Q: What surface of the target, a bacterial NADPH-dependent 7-cyano-7-deazaguanine reductase, does this 90-residue minibinder cover?

Target: MKEQEFRALGRPMNAPSKELDTFPTPEHVTLVRFTSDELSAFCPVTHQPDFYKLDLEYVPNERCIESKSLKLYLWSFREEQCFGEALASTIAKDIVAAIDPHSVKVTLTQNIRGGLQLTAVAELHRKSA

Starting binder: GVYTREQFEEIKEKYDAFVENGGSDEFMHELLKTIARYMRDEDWKKYAKDFVKINEEFDEDFNEEKEKKELKKLLKKIVKGLKKQVDENQ

A model of the two together, with the target as the first chain:
Amino acid sequence: MKEQEFRALGRPMNAPSKELDTFPTPEHVTLVRFTSDELSAFCPVTHQPDFYKLDLEYVPNERCIESKSLKLYLWSFREEQCFGEALASTIAKDIVAAIDPHSVKVTLTQNIRGGLQLTAVAELHRKSA
Amino acid sequence: GVYTREQFEEIKEKYDAFVENGGSDEFMHELLKTIARYMRDEDWKKYAKDFVKINEEFDEDFNEEKEKKELKKLLKKIVKGLKKQVDENQ
């Protein structure tokens, strides 16, 4: 899509969005992994931003997540308030809704607070037919 | 410079409200959300270090007054930096 089409709407091409674009899984691709250190959301208690390292891993079924849309999707959480445990769960569920993978595992590692470092893992597996 | 004038003006409006209201938590939170919404990944990652440092210092001494002072200082630094980027691209 060309940039000028979005210019008429006054929107930047890199606006955050919860929409996940997908494409057909290429032959022989059996595992996809994304890592990012740019995930952030506000703490519901302190109202300060928390920063996460993301490790997203899935075994694709029929479709894969398009990486540019994933970047905008992760950006969309910055102004939201949620605990890291809930954030991991939400991301895992959204991936399942978008591509119905054989399995998905979301691991979030939060910045250290009070000498503790939160790691939250959300894991979903597709049931056998 | 990839920030639009409109994005900066929204941030500036929230920053001015924050200053005019004595830096209260409600206005600070609204400003932070607006900055987070628009800030590019490389800038957000850069300032993440400053937020983490302030949090670490608070976790050591639990001094809310010091934490608020450092947060106000950081927010001012961010807004000035964004203004400079927008002005240089105009």

A: It covers a patch of strands bearing the target's Ser40, Phe42, Pro49 and Phe51, along with charged neighbours such as Glu38, Lys71 and Arg78. The binder's second and third helices supply most of the contacts. Every structure and binding outcome here is a computer prediction about the interface, and none is measured.

Q: What happens with tyrosine in place of Lys45, in the binder's third helix?

A: That is predicted to boost binding. Lysine forms a salt bridge with the target's Asp37. Tyrosine gives this up, but lies against the target's Glu38, Leu39, Ser40 and Phe51 and hydrogen-bonds to the backbone from Glu38 to Ser40. A broad ring with a polar tip seems to suit this stretch. The substitution is carried forward.

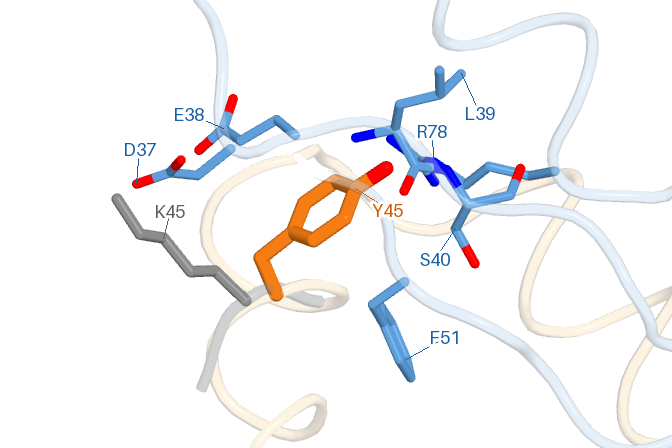
Tyrosine (orange) in place of Lys45 (gray), with target residues in blue, including Asp37, Glu38, Leu39 and Ser40. Each close-up shows one of several predicted models, with close polar atoms joined by dashes; the text counts only contacts that most of the models share.

Q: Building on that, how about phenylalanine in place of Trp44 and tryptophan in place of Ala48?

A: Predicted binding diminishes sharply. Trp44 hydrogen-bonds to the target's Ser40 and nestles against its Pro49, Phe51 and Arg78, while the binder's Ala48 touches that same Phe51. The variant cannot be placed reliably on the target, so its contacts are unknown, and neither substitution can be singled out.

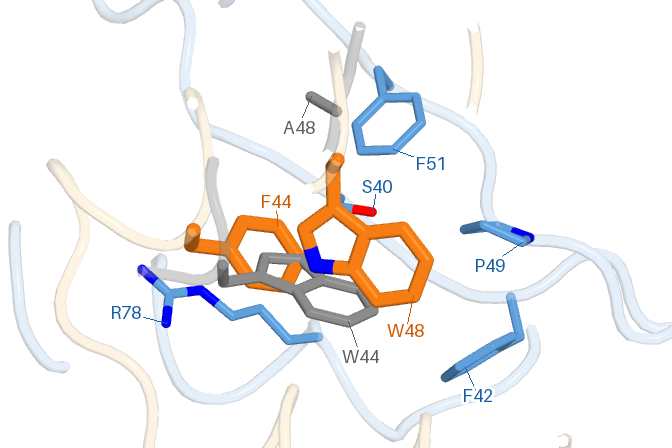
Phenylalanine in place of Trp44 and tryptophan in place of Ala48, with target Ser40, Pro49 and Phe51.

Q: And isoleucine in place of Ala48, with tyrosine in place of the binder's Phe51?

A: Together they are predicted to diminish binding greatly. Isoleucine touches the target's Pro49 and Phe51, but the ring at binder position 51 leaves those residues to hydrogen-bond with target Gln48. The binder shifts, and its Asp59 loses hold of target Gly114. Either substitution could be responsible.

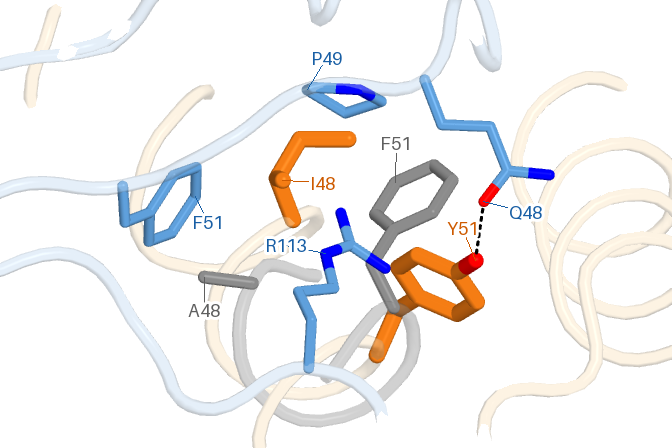
Isoleucine in place of Ala48 and tyrosine in place of binder Phe51, near target Gln48, Pro49 and Phe51.

Q: In the second helix, what about threonine in place of His29 and glutamate in place of Ala36?

A: This pair is expected to diminish binding severely. Both original residues rest on the target's Phe42; His29 also hydrogen-bonds to target Gln81, and Ala36 makes a backbone hydrogen bond with target Arg78. No dependable arrangement emerges for the variant. Losing a ring or crowding a charge against Phe42 might explain it.

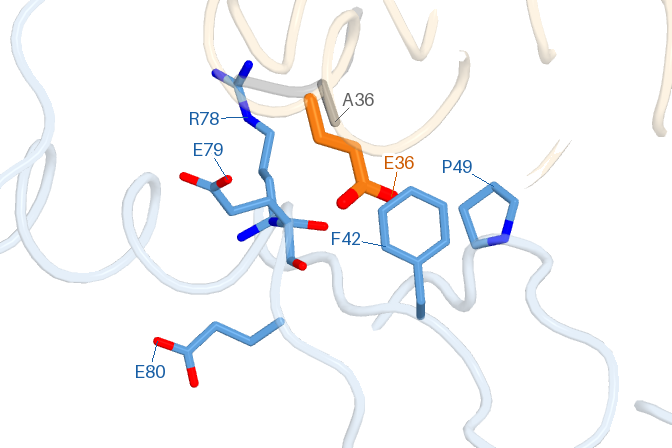
Glutamate in place of Ala36, with the variant laid onto the earlier design's pose beside target Phe42 and Arg78.

Q: What does arginine in place of Asn55 do in the third helix?

A: It boosts predicted binding. Asparagine lies against the target's Arg113, whereas arginine reaches its Thr46. The new packing may help, but it brings a positive charge close to Arg113, so the contacts explain the gain only partly. The best design so far now carries Tyr45 and Arg55.

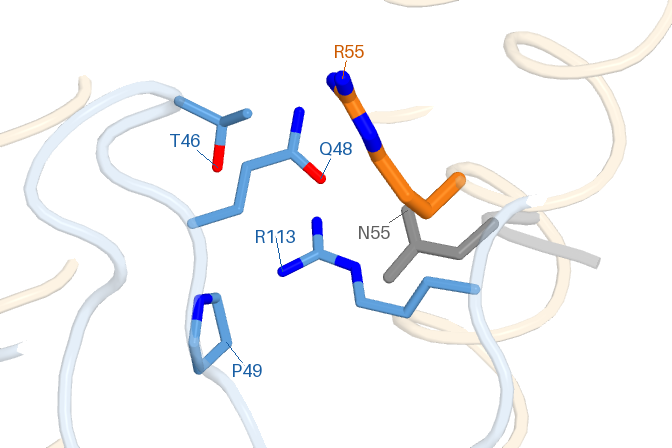
Arginine in place of Asn55, with target Thr46, Gln48 and Arg113.

Q: How does tyrosine in place of Ala48 fare on its own?

A: Modelled binding is greatly diminished. Tyrosine touches the target's Phe51 as alanine does, but hydrogen bonds elsewhere to the target's Gln81, Trp75 and Gln48 disappear, despite a new one to its His47. A rigid ring here may disturb how the helices settle.

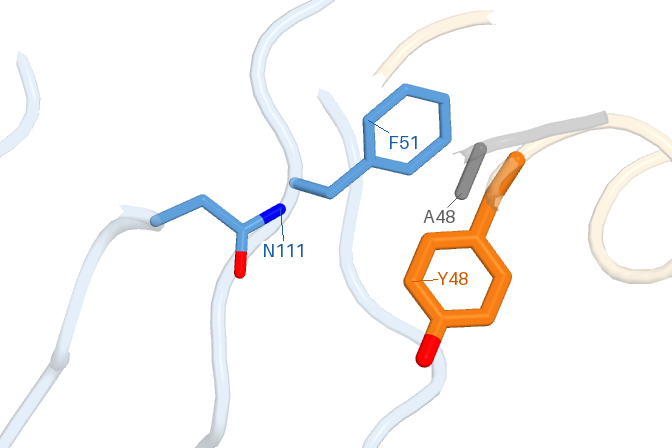
Tyrosine in place of Ala48, beside target Phe51 and Asn111.

Q: What about isoleucine in place of the binder's Phe51?

A: That is predicted to diminish binding steeply. Phenylalanine covers the target's Pro49 and Phe51, while isoleucine only grazes its Gln48. Being hydrophobic is apparently insufficient, and the ring's reach and flat face probably matter.

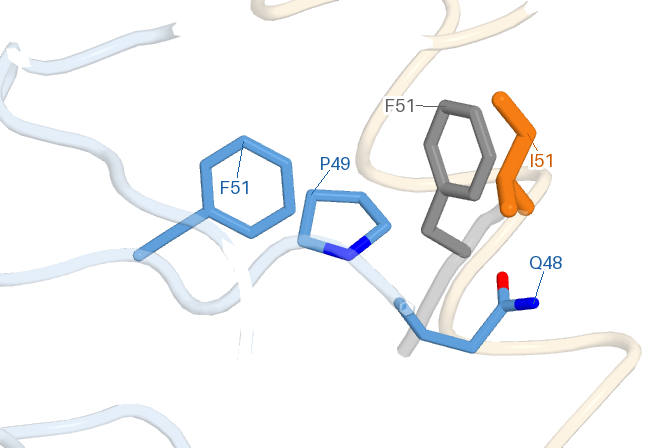
Isoleucine in place of binder Phe51, with target Gln48, Pro49 and Phe51.

Q: And asparagine in place of Leu71, in the fourth helix?

A: The prediction is for much diminished binding. Leucine leans on the target's Gln48, which asparagine scarcely reaches. The binder's Trp44 and Tyr45 also lose some contact with target Ser40, suggesting that this nonpolar side chain helps seat the wider interface.

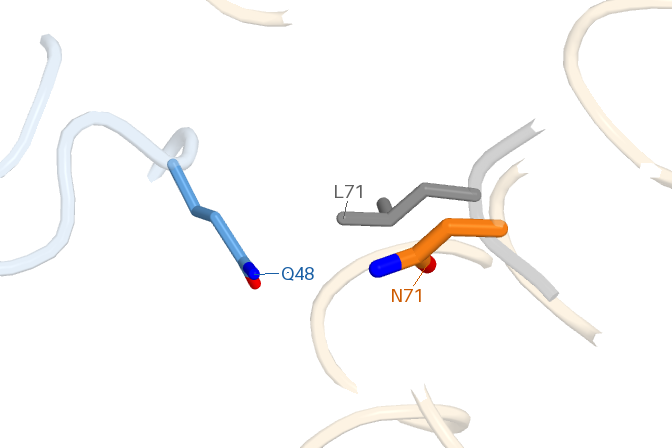
Asparagine in place of Leu71, near target Gln48.

Q: Suppose there is aspartate in place of Lys33 and lysine in place of Tyr45?

A: Binding is predicted to diminish markedly. Position 33 trades packing against the target's Phe42 for a hydrogen bond to its His47. Lysine at 45 loses the tyrosine's contacts and finds no lasting partner. That fits the earlier gain from tyrosine, though aspartate may share the blame.

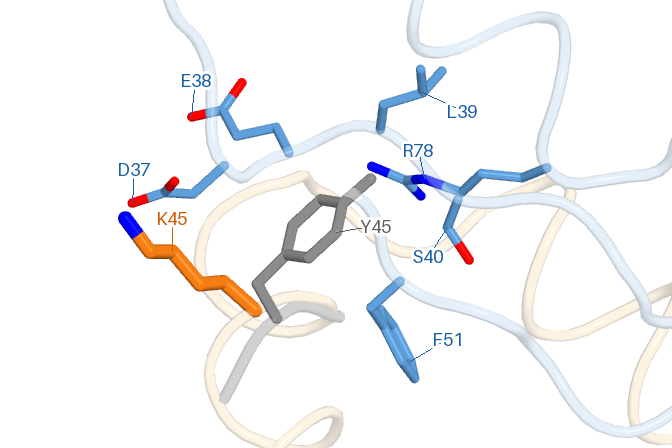
Lysine in place of Tyr45, with target Asp37, Glu38, Leu39 and Ser40.

Q: What about glutamate in place of Val2, in the binder's opening loop?

A: Predicted binding is essentially unchanged. Neither side chain keeps in contact with the target, which probably explains the indifference. Valine stays.

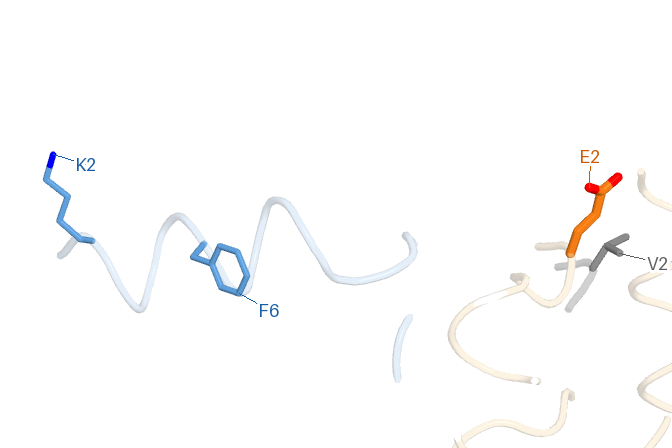
Glutamate in place of Val2, with target Lys2 and Phe6.

Q: What comes of serine in place of Trp44?

A: It is expected to diminish binding greatly. Serine merely brushes the target's Glu38 and Arg78, giving up tryptophan's hydrogen bond to Ser40 and its packing against the target's Pro49 and Phe51. The binder's neighbouring Tyr45 also loses its grip on Glu38. The large ring appears both to fill this site and to support its neighbour.

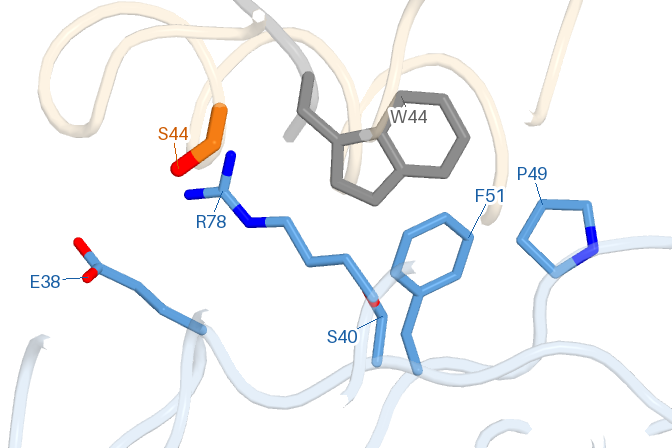
Serine in place of Trp44, among target Ser40, Pro49, Phe51 and Arg78.

Q: And isoleucine in place of Tyr45, with aspartate in place of Glu56?

A: Computed binding diminishes by a large margin. Isoleucine retains only packing against the target's Glu38, and its side chain cannot form tyrosine's hydrogen bonds. Position 56 hardly meets the target in either form, so losing tyrosine is the likelier cause, although this variant does not isolate it.

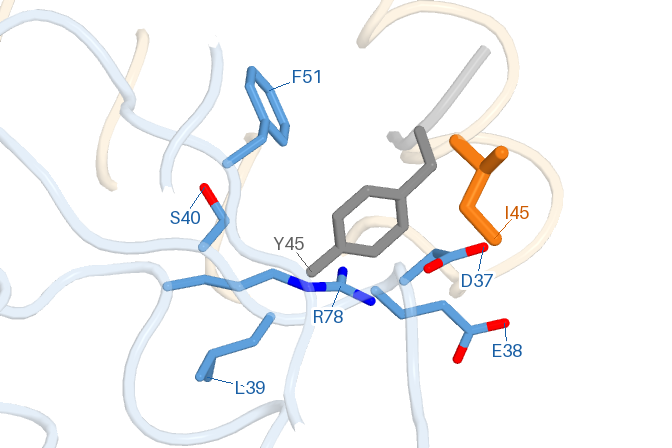
Isoleucine in place of Tyr45, with target Glu38, Leu39, Ser40 and Phe51.

Q: How about phenylalanine in place of His29 and glutamate in place of Asp50?

A: The pair is predicted to boost binding. Phenylalanine keeps histidine's packing against the target's Phe42, His47 and Gln81, without the hydrogen bond to Gln81. A less polar ring may suit those aromatic neighbours. Position 50 has no stable target contact either way, but packing along its helix rearranges, with Trp44 moving from the target's Phe51 to its Phe42, so the credit cannot be divided. Both substitutions join Tyr45 and Arg55 in the best design so far.

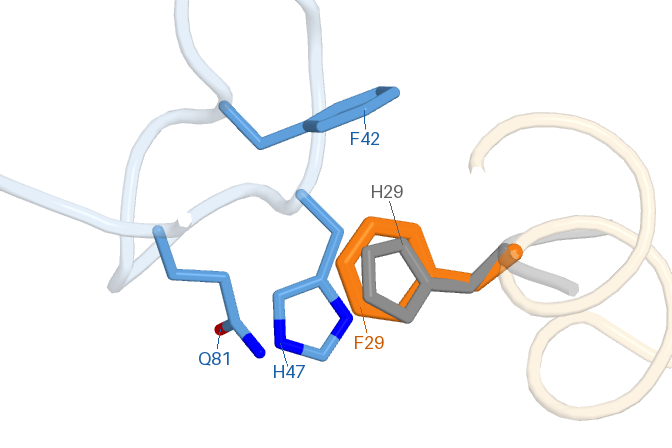
Phenylalanine in place of His29, beside target Phe42, His47 and Gln81.

Q: What happens with tyrosine in place of Trp44 and asparagine in place of Tyr45?

A: They strongly diminish predicted binding. Tyrosine at 44 keeps the hydrogen bond to the target's Ser40 but loses its Phe42 and Pro49. Asparagine engages only target Glu38, and the binder moves. Hydrogen bonding seems unable to make up for the surface the larger side chains cover.

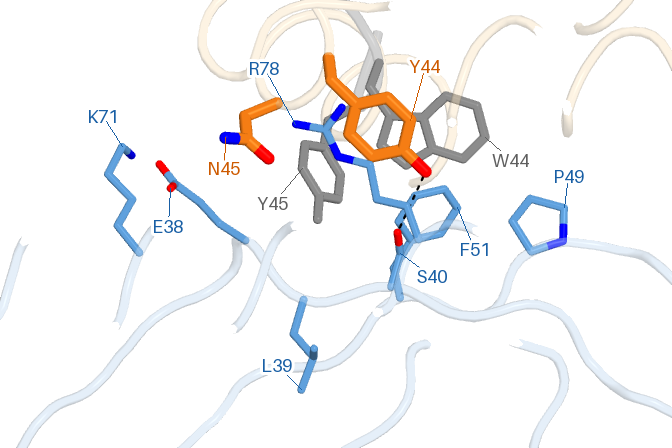
Tyrosine in place of Trp44 and asparagine in place of Tyr45, with target Glu38, Ser40, Pro49 and Arg78.

Q: And tyrosine in place of Phe29, with glutamine in place of Lys49?

A: This variant is predicted to diminish binding. Tyrosine keeps the ring's contacts and restores the hydrogen bond to target Gln81, while glutamine loses lysine's contact with target Phe51. The binder shifts, drawing its Lys33 and Trp44 off target Phe42. Whichever substitution is responsible, the regained hydrogen bond does not compensate.

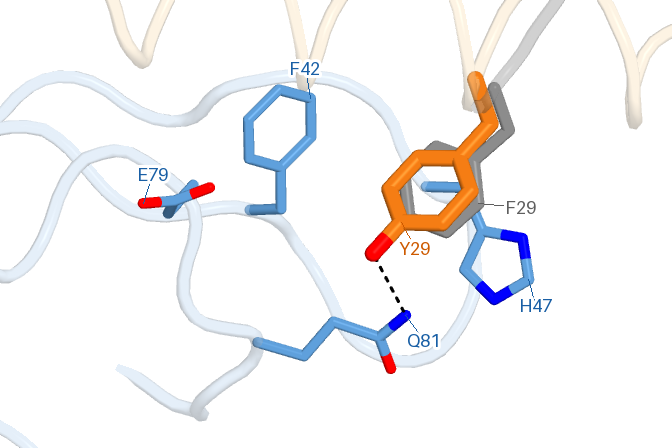
Tyrosine in place of Phe29, with target Phe42, His47 and Gln81.

Q: What does arginine in place of Ala48 do?

A: It leaves expected binding about level. Alanine touches the target's Pro49 and Phe51; arginine keeps the latter and reaches target Asp37, hydrogen-bonding to its backbone. Nearby gains and losses may cancel. Since tyrosine fares badly here, flexibility may matter more than size. Alanine is retained.

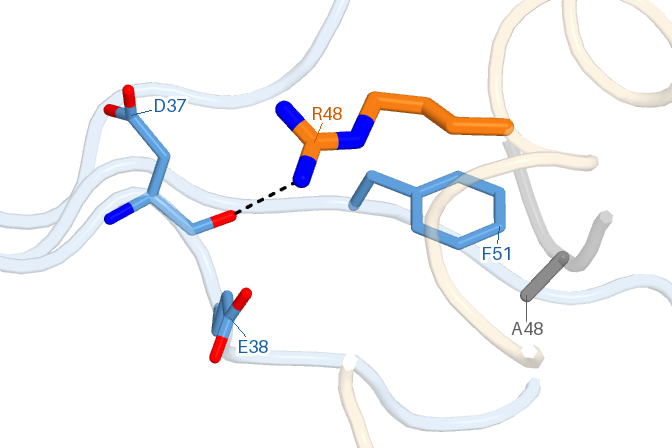
Arginine in place of Ala48, with the old binder laid onto the new pose near target Asp37, Glu38 and Phe51.

Q: How about glutamate in place of Asp41, early in the third helix?

A: Modelled binding diminishes. Aspartate forms salt bridges with the target's Lys71 and Arg78. Glutamate loses the bridge to Arg78 while remaining near the like charge of target Glu38. The longer side chain probably positions the same charge less well.

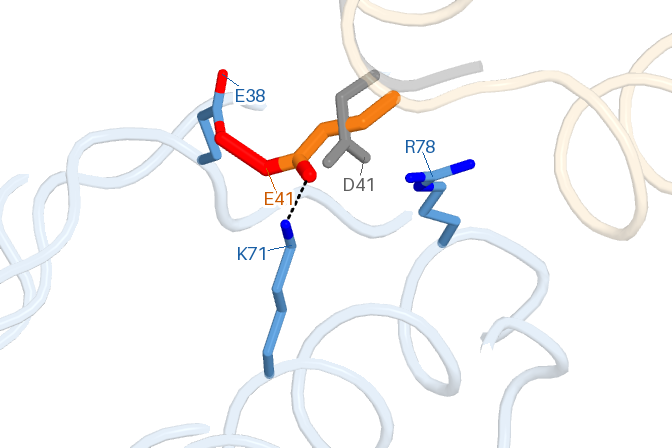
Glutamate in place of Asp41, among target Glu38, Lys71 and Arg78.

Q: And leucine in place of Ala36?

A: It is predicted to diminish binding substantially. Leucine keeps alanine's contacts with the target's Phe42 and Arg78, but the binder shifts, and its Arg37 loses a salt bridge to target Glu79 and a backbone hydrogen bond to target Trp75. The added bulk may push the second helix out of position.

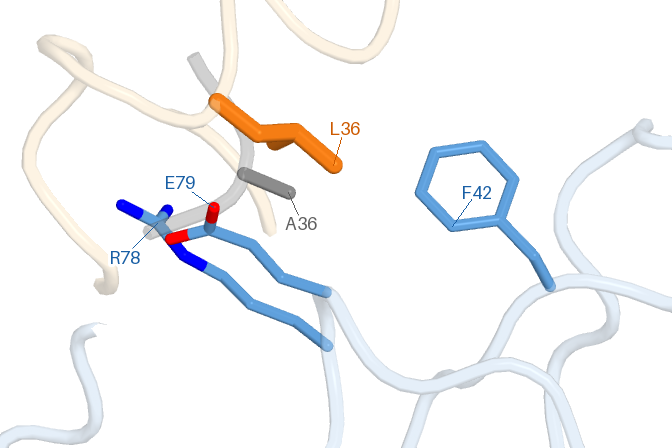
Leucine in place of Ala36, with target Phe42, Arg78 and Glu79.

Q: Which design is best overall?

A: The one carrying Phe29, Tyr45, Glu50 and Arg55. Together these are predicted to boost binding greatly over the start, and the interface is modelled with confidence.

Final binder: GVYTREQFEEIKEKYDAFVENGGSDEFMFELLKTIARYMRDEDWYKYAKEFVKIREEFDEDFNEEKEKKELKKLLKKIVKGLKKQVDENQ

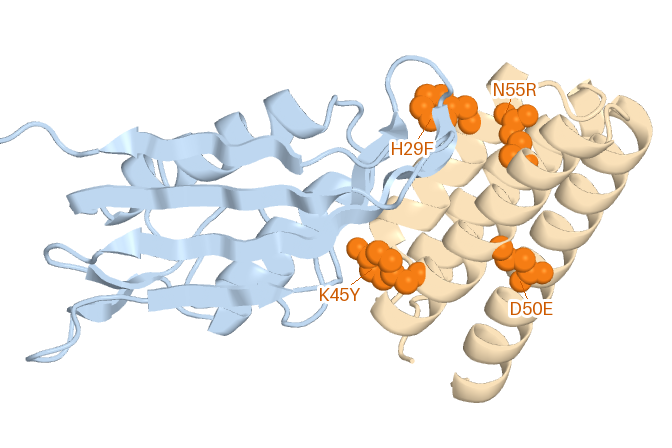
The whole final complex, with the target pale blue, the binder pale orange and the side chains that differ from the start as orange spheres.

Q: So what does this target want from a binder?

A: The predictions favor aromatic side chains over the target's strands. At binder position 44 that means tryptophan, which combines broad packing with a hydrogen bond to target Ser40, and at 45 tyrosine, which engages the target's backbone from Glu38 to Ser40. Phenylalanine is favored at binder position 51, and probably at 29 beside target Phe42, though that gain comes paired with Glu50.

Around these rings, they favor a short acidic side chain at 41 to bridge the target's Lys71 and Arg78, a small alanine at 36, leucine at 71 and, for less clear reasons, arginine at 55. Position 48 accepts alanine or a flexible arginine. They argue against shrinking the rings at 44, 45 or 51, adding bulk at 36, putting a rigid ring at 48, and giving up packing for the sake of an extra hydrogen bond.